# A nanobody against a Planctomycetota nucleotidyltransferase domain-containing protein

The target was a nucleotidyltransferase domain-containing protein from a Planctomycetota bacterium.

Target sequence: MKDISRELLDEIVRRLVETLRPLEIYLFGSHARGTPHRHSDLDLMVVVSDDAGDQHDLAGRAYLALVGLRVPVDVVVQHHRDVTKWAPVKCSLPHEATRKGKLIYAAGVGIGA

Starting nanobody, numbered sequentially rather than by an antibody scheme: QVQLVESGGGLVQAGGSLRLSCTASGYSSSFLEMAWYRQAPGKERELVAAISYGGVTYYADSVKGRFTISRDNTKNTVSLQMDSLKPEDTAVYYCNADRYGPSYGDFYDFWGQGTQVTVSS

In silico complex, binder last:
């Protein structure tokens, strides 16, 4: 069974980019591993610039931007400095997202033909 | 056709330094993540360091503090500065990068041919 449709993922990325202007987005968890269950959450880590506001406020805006989607989405927002600090630390969320997940968006990189 | 071309390998004495470089020929769109892997004879290929387009870096424990990965996003190049080299760093080093396919969630992986690094005692 496919993890997630390409159309749904594109829509999620579009909404998150429009709302948060992130530097990067990582997909991780069971969807990245190819082992989702019918009720699996879509796990996303959204990386924002160090000058972006409070991470909890930003996560709230991300949740609101995704209202209406038919898939449960779990969004964690992290500042770039925290992702860099924690990515090498096993069992941290940034480690899971960056090393066992997949980078699916970076500002400045367009989808090519 | 995108091809990754490594350079900078060679023979060096322990304690020395080398700088590896990898450039995409046949240009196209920018890469999302770029990385260096290495493989010593009889061993599995292992990730050495990685860097995202946005500059998020990762280093294997065995190279932390000695190796530095960097990238130039305008030239699609990635470099690995290797200092304080040890005989156990001897391996073929491979450049790796990915980029989007037709949509988010679609990716193409690219690998270089490898460059030999030999560290003598």

All structures and changes in binding described here were computed, not measured.

## CDR2, CDR3 and the target's C-terminal region

Applied to the starting binder, the first template, Tyr53Arg, Gly54Leu and Tyr100Pro were together predicted to be highly detrimental to binding. No reliable complex emerged. In the template, CDR2 Tyr53 had rested on target Ala106, Gly108 and Val109, and the Gly54 backbone had hydrogen-bonded to target Glu24 and His80. In CDR3, Tyr100 had hydrogen-bonded to the backbone of target Ile104 and Tyr105. With all these sites altered at once, no single change could be blamed.

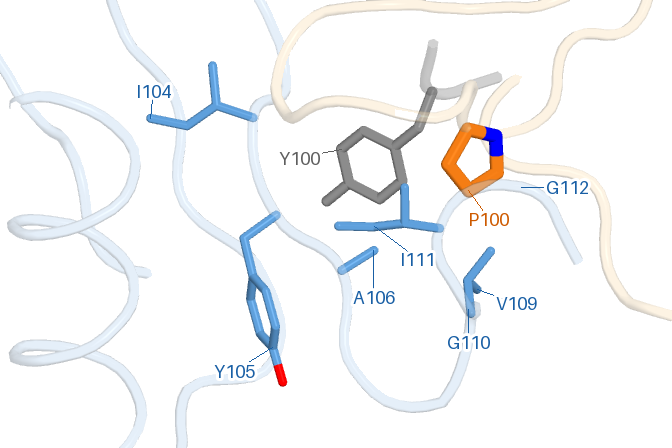
Tyr100Pro near target Ile104, Tyr105, Val109 and Ile111, with the old side chain gray, the new one orange and target residues blue. Only one of the repeated predictions is pictured each time, with dashes for its possible hydrogen bonds; the text goes by what most predictions agree on, which may be fewer bonds.

The Tyr58Asn variant's predicted affinity increased, and it became the template. In CDR2, Tyr58 had simply leaned against target Arg99. Asparagine kept that contact and added a hydrogen bond to the backbone of target Thr98, suggesting that a short amide suited this helix better than a large ring. Binder Leu32 also gained contact with target Tyr105 and Ala106, and binder Val56 with Thr98, although the salt bridge from binder Glu33 to Arg99 disappeared.

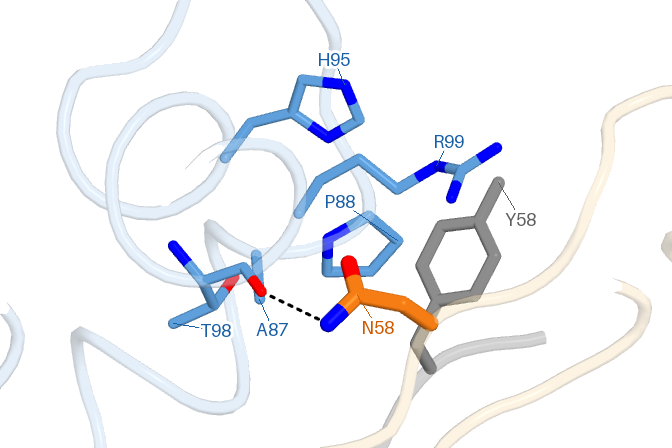
Tyr58Asn beside target His95, Thr98 and Arg99.

With Tyr100Pro alone, modeled binding moved neither up nor down, and the template was kept. Proline gave up the tyrosine's hydrogen bonding to the target strand and its contact with Ile104, but still lay against target Val109 and Ile111. Binder Asn58 also lost its backbone hydrogen bond to target Thr98. A compact nonpolar ring appeared to be enough at position 100.

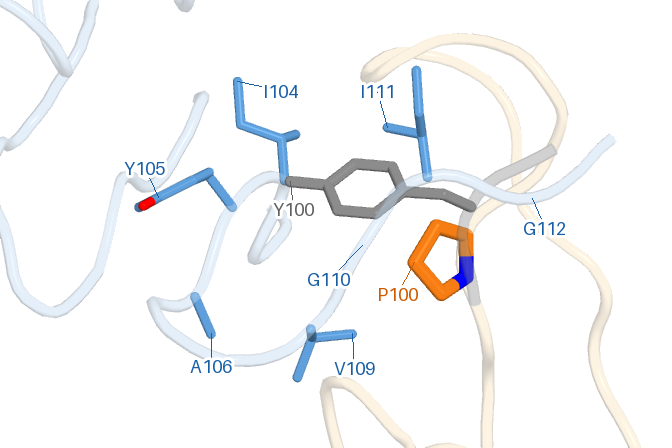
Tyr100Pro against target Ile104, Tyr105, Val109 and Ile111.

When Tyr53Arg, Gly101Leu and Ser103Leu were introduced, the predicted complex was much weaker and had no dependable geometry. Binder Tyr53 had covered target Ala106 through Val109, Gly101 had formed a main-chain hydrogen bond with target Gly112, and Ser103 had touched target Asp10. A charge over a nonpolar stretch, or the loss of glycine's flexibility, could each have contributed.

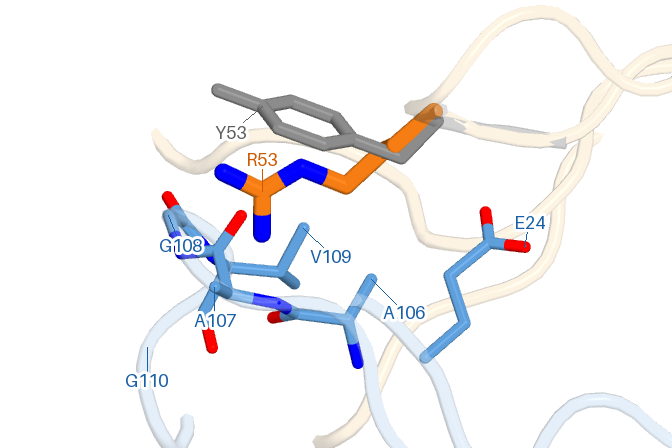
Tyr53Arg beside target Ala106, Ala107, Gly108 and Val109.

## The target's N-terminal helix and the CDR2 surface

When Ser52Ile, Gly105Tyr and Asp106Ile were modeled, the complex was severely destabilized and could not be placed with confidence. Binder Ser52 had hydrogen-bonded to target Glu24, Asp106 had formed a salt bridge with target Arg6, and Gly105 had only grazed the N-terminal helix. Isoleucine could supply neither polar interaction, a plausible but untested reason for the loss.

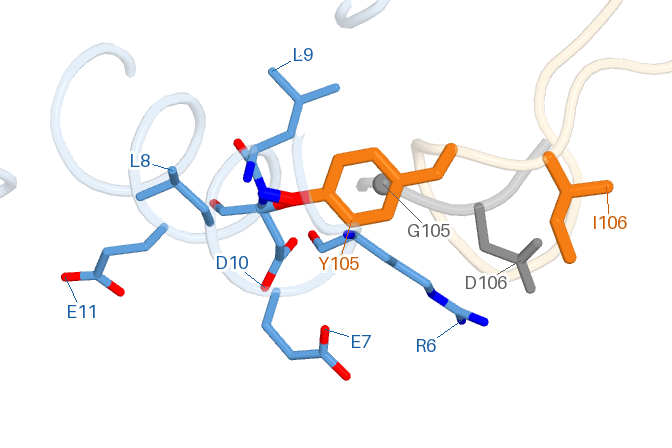
Gly105Tyr and Asp106Ile near target Arg6, Leu9 and Asp10.

The combination of Val56Ala, Thr57Met and Gly105Tyr was predicted to be very harmful to binding. The model found no convincing arrangement. Binder Val56 had sat against target Val83 and Thr98, while Thr57 and Gly105 had made only glancing contacts. Alanine may have left that patch underfilled, though Gly105Tyr, shared with the previous variant, was also a suspect.

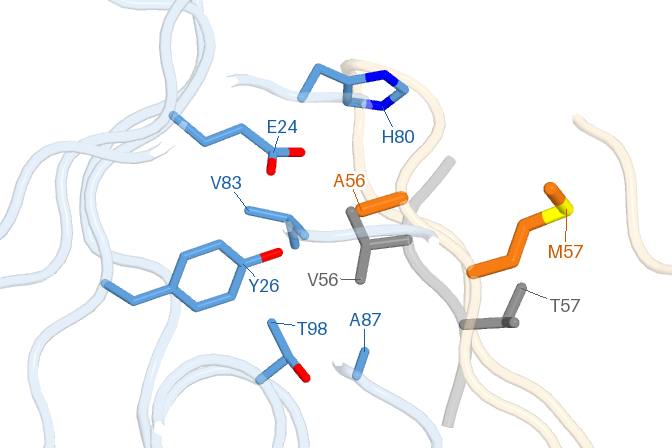
Val56Ala and Thr57Met near target Val83, Ala87 and Thr98.

For Ser52Gln, Tyr53Phe and Tyr104Phe together, predicted affinity fell sharply, and the binding mode became uncertain. Binder Tyr104 had lain among target Asp10, Val13, Arg14, Tyr105 and Ile111, with its backbone hydrogen-bonded to Asp10. Both phenylalanines preserved a ring and removed only a hydroxyl. Glutamine may have been too long to reproduce the bond from binder Ser52 to target Glu24, but the effects were not separated.

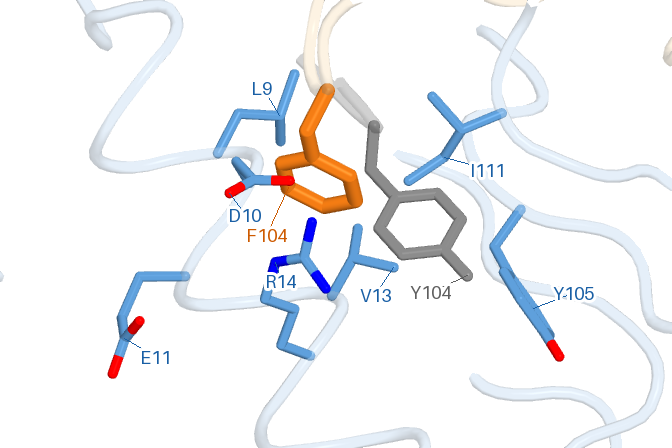
Tyr104Phe among target Asp10, Val13, Arg14, Tyr105 and Ile111.

After Tyr53Lys, Gly54Asn and Asp106Gln, modeled binding moved far downward, with no trustworthy pose. The variant placed a charge where binder Tyr53 had covered the target's 106–109 stretch, and neutralized the partner of target Arg6. It also added a side chain at binder Gly54, whose backbone had approached target Glu24 and His80. Any of these might have mattered.

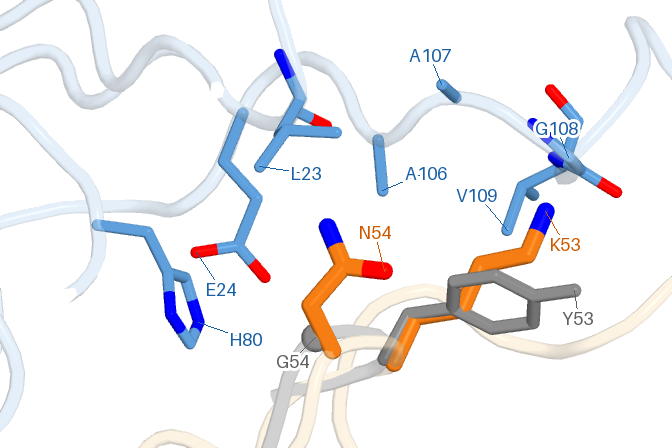
Tyr53Lys and Gly54Asn near target Glu24, His80, Ala106 and Val109.

## The CDR3 loop and the patch around target Val83

When Pro102Leu was introduced alone, the predicted complex was far weaker and lacked a well-defined structure. Binder Pro102 had only brushed target Ile111, so its contacts did not explain the result. Proline restricts the backbone, and it may have helped shape CDR3 in this template.

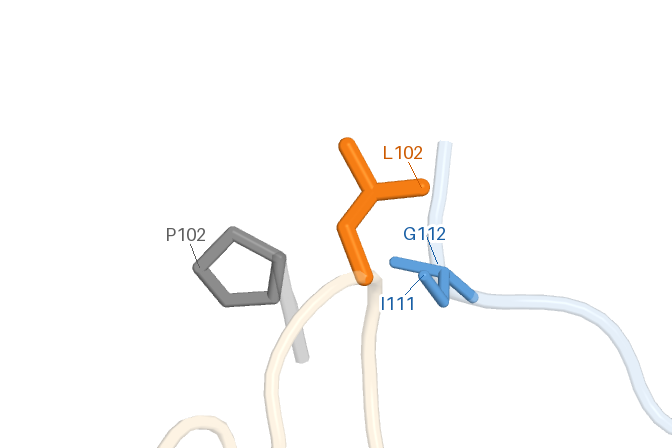
Pro102Leu beside target Ile111 and Gly112.

When Val56Ile, Tyr100Pro and Pro102Leu were modeled together, the complex was stabilized, and this variant became the template. Binder Ile56 kept valine's contacts with target Val83 and Thr98 and also reached His80 and Thr84. Pro100 lay on target Val109 and Ile111, while Leu102 skimmed target Ile111, Gly112 and Ala113. The backbone hydrogen bond from binder Asn58 to target Thr98 was lost.

Fuller packing at position 56 was a reasonable explanation, but Val56Ile was never tested alone. Leu102, so damaging by itself, was accommodated here, perhaps because Pro100 supplied a replacement constraint on the loop.

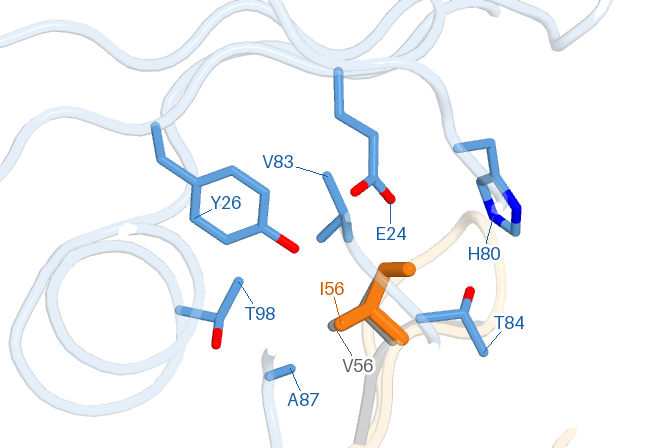
Val56Ile against target His80, Val83, Thr84 and Thr98.

Applied to the new template, Tyr104Pro was predicted to be detrimental to binding. Binder Tyr104 had bridged Asp10 and Val13 on the target's N-terminal helix to target Tyr105 and Ile111. Proline touched only Asp10 and, lacking an amide hydrogen, could not donate a backbone hydrogen bond to it. New hydrogen bonds from binder Gly105 to target Asp10, and from binder Ser29 to target Gly110, apparently did not compensate.

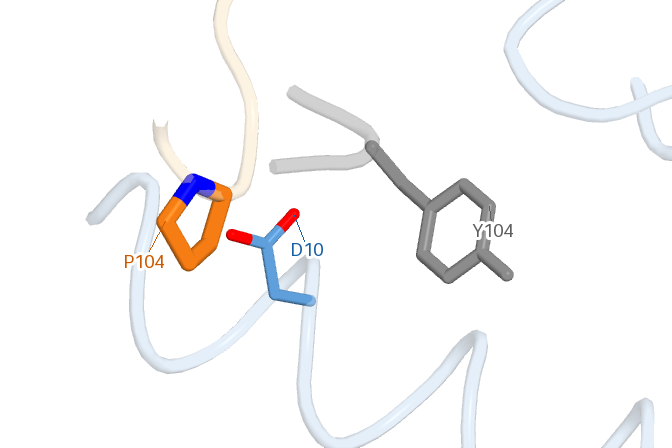
Tyr104Pro beside target Asp10.

## CDR1 and the target's C-terminal strand

The variant carrying Ser29Thr, Leu32Phe and Gly105Trp had lower predicted affinity. Binder position 29 made no consistent contact before or after. Phe32 retained the leucine's contacts with target Leu103, Tyr105, Ala106 and Val109 and added Ile104. Trp105 hydrogen-bonded to the backbone of target Leu9 and lay against Leu9, Asp10, Val13, Leu27 and Ile104, while binder Tyr104 lost its packing on Asp10. The extra bulk may have disturbed the existing fit, since broader contact brought no benefit.

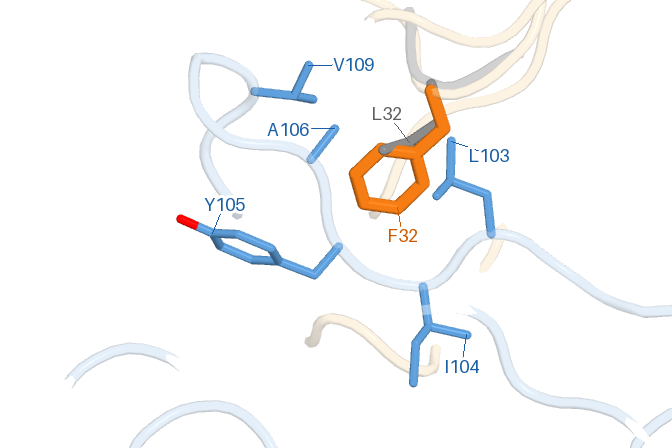
Leu32Phe against the target strand from Leu103 to Ala106, and Val109.

With Ser30Gly, modeled binding stayed about level, and the change was not retained. Serine and glycine at this CDR1 position both only grazed target Val109, so the hydroxyl seemed dispensable. A main-chain hydrogen bond appeared between binder Leu102 and target Gly112 without improving the outcome.

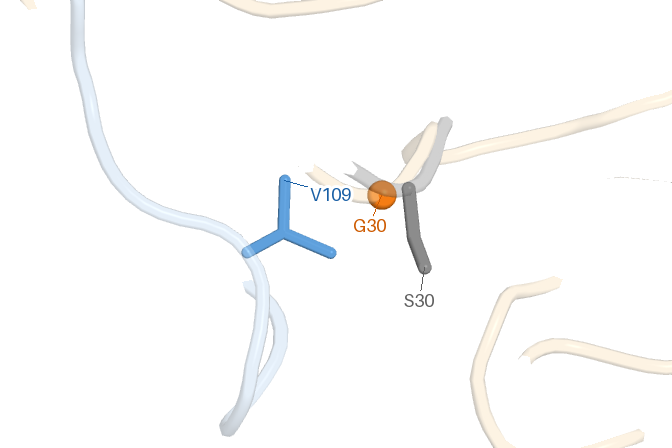
Ser30Gly beside target Val109.

When Leu32Phe, Glu33Pro and Thr57Ser were introduced, the predicted complex was much weaker, with no credible pose. Binder Glu33 had made little contact with target Leu103, and Thr57 little with target Ala87. Because Phe32 had earlier been compatible with a defined complex, backbone distortion by Pro33 next to the well-packed position 32 was a possible cause.

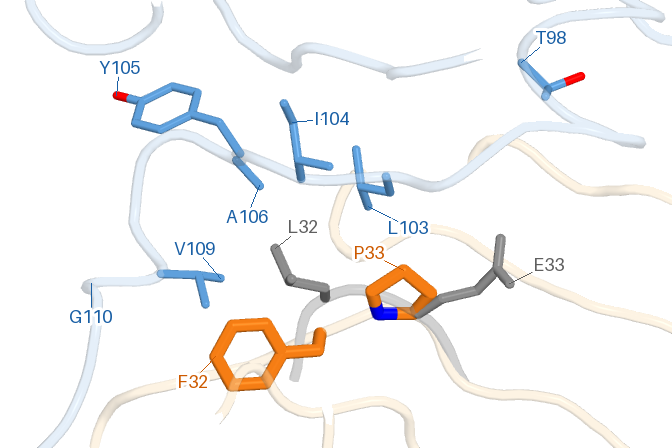
Leu32Phe and Glu33Pro near target Leu103, Tyr105, Ala106 and Val109.

Modeling Leu32Ile, Tyr53Arg and Gly55Leu together greatly destabilized the complex. Binder Ile32 gained target Ile104 but lost Val109. Arg53 kept target Ala106 and hydrogen-bonded to the Ala107 backbone, but no longer covered Gly108 or Val109. Position 55 remained at the fringe of target Glu24, and binder Lys64 came near the like-charged target Arg99. Uncovering Val109 from both CDR1 and CDR2 was a likely contributor.

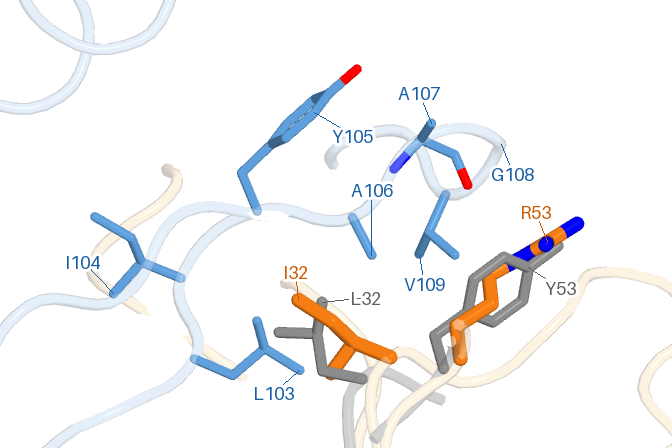
Leu32Ile and Tyr53Arg along the target segment from Leu103 to Val109.

## The edges of the interface

Phe107Leu was predicted to be neutral for binding and was not carried forward. In CDR3, Phe107 had rested on target Lys102 and Ile104, whereas leucine reached only Lys102. Binder Asp98 lost its salt bridge to Lys102, and binder Lys64 gained a hydrogen bond to the backbone of target Pro88. Either these effects offset each other or the lost contacts were worth little.

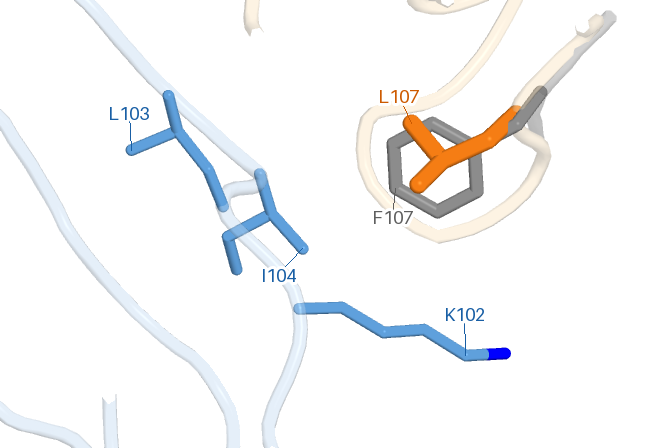
Phe107Leu beside target Lys102, Leu103 and Ile104.

The Thr57Ile variant's predicted affinity was maintained, and the template again stood. Both side chains at this CDR2 position made only marginal contact with target Ala87, so exchanging a hydroxyl for a nonpolar group probably had little to act on.

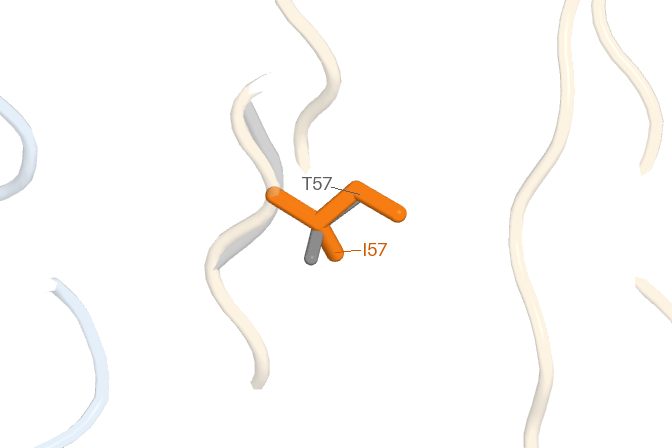
Thr57Ile, with no target residue close enough to be drawn.

## What the predictions favored at this interface

The best design carried Val56Ile, Tyr58Asn, Tyr100Pro and Pro102Leu. It was predicted to bind far better than the starting nanobody, with a confidently modeled interface.

Final sequence: QVQLVESGGGLVQAGGSLRLSCTASGYSSSFLEMAWYRQAPGKERELVAAISYGGITNYADSVKGRFTISRDNTKNTVSLQMDSLKPEDTAVYYCNADRPGLSYGDFYDFWGQGTQVTVSS

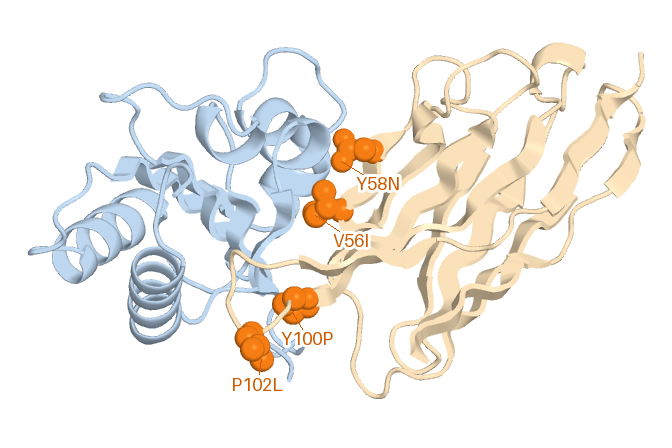
The final complex, with the target pale blue, the binder pale orange and side chains that differ from the start shown as orange spheres.

The predictions favored nonpolar cover for the target's C-terminal strand and loop, especially around Val109 and Ile111, supplied by binder Leu32, Tyr53 and Pro100. They favored a large ring at binder position 104, where tyrosine spanned the N-terminal helix and C-terminal region. In CDR2, they preferred asparagine to tyrosine at position 58, against target Thr98 and Arg99. Isoleucine at position 56 fitted the patch around target Val83, although its benefit was seen only in combination.

Polar contacts framed this surface. Binder Ser52 and the Gly54 backbone engaged target Glu24, the backbone of binder Tyr59 met target Arg99, and binder Gly101 paired with target Gly112. Acidic binder residues matched the target's positive charges: Asp106 with Arg6, Asp98 with Lys102 and Asp61 with Lys90. Binder positions 30, 57 and 107 tolerated the substitutions tested singly.

The clearest changes to avoid were proline at binder position 104, and Leu102 without its accompanying changes. The predictions also disfavored variants that put a positive charge at 53, enlarged the glycines at 54, 101 or 105, or replaced Ser52 or Asp106, though these warnings rested on combined changes alone.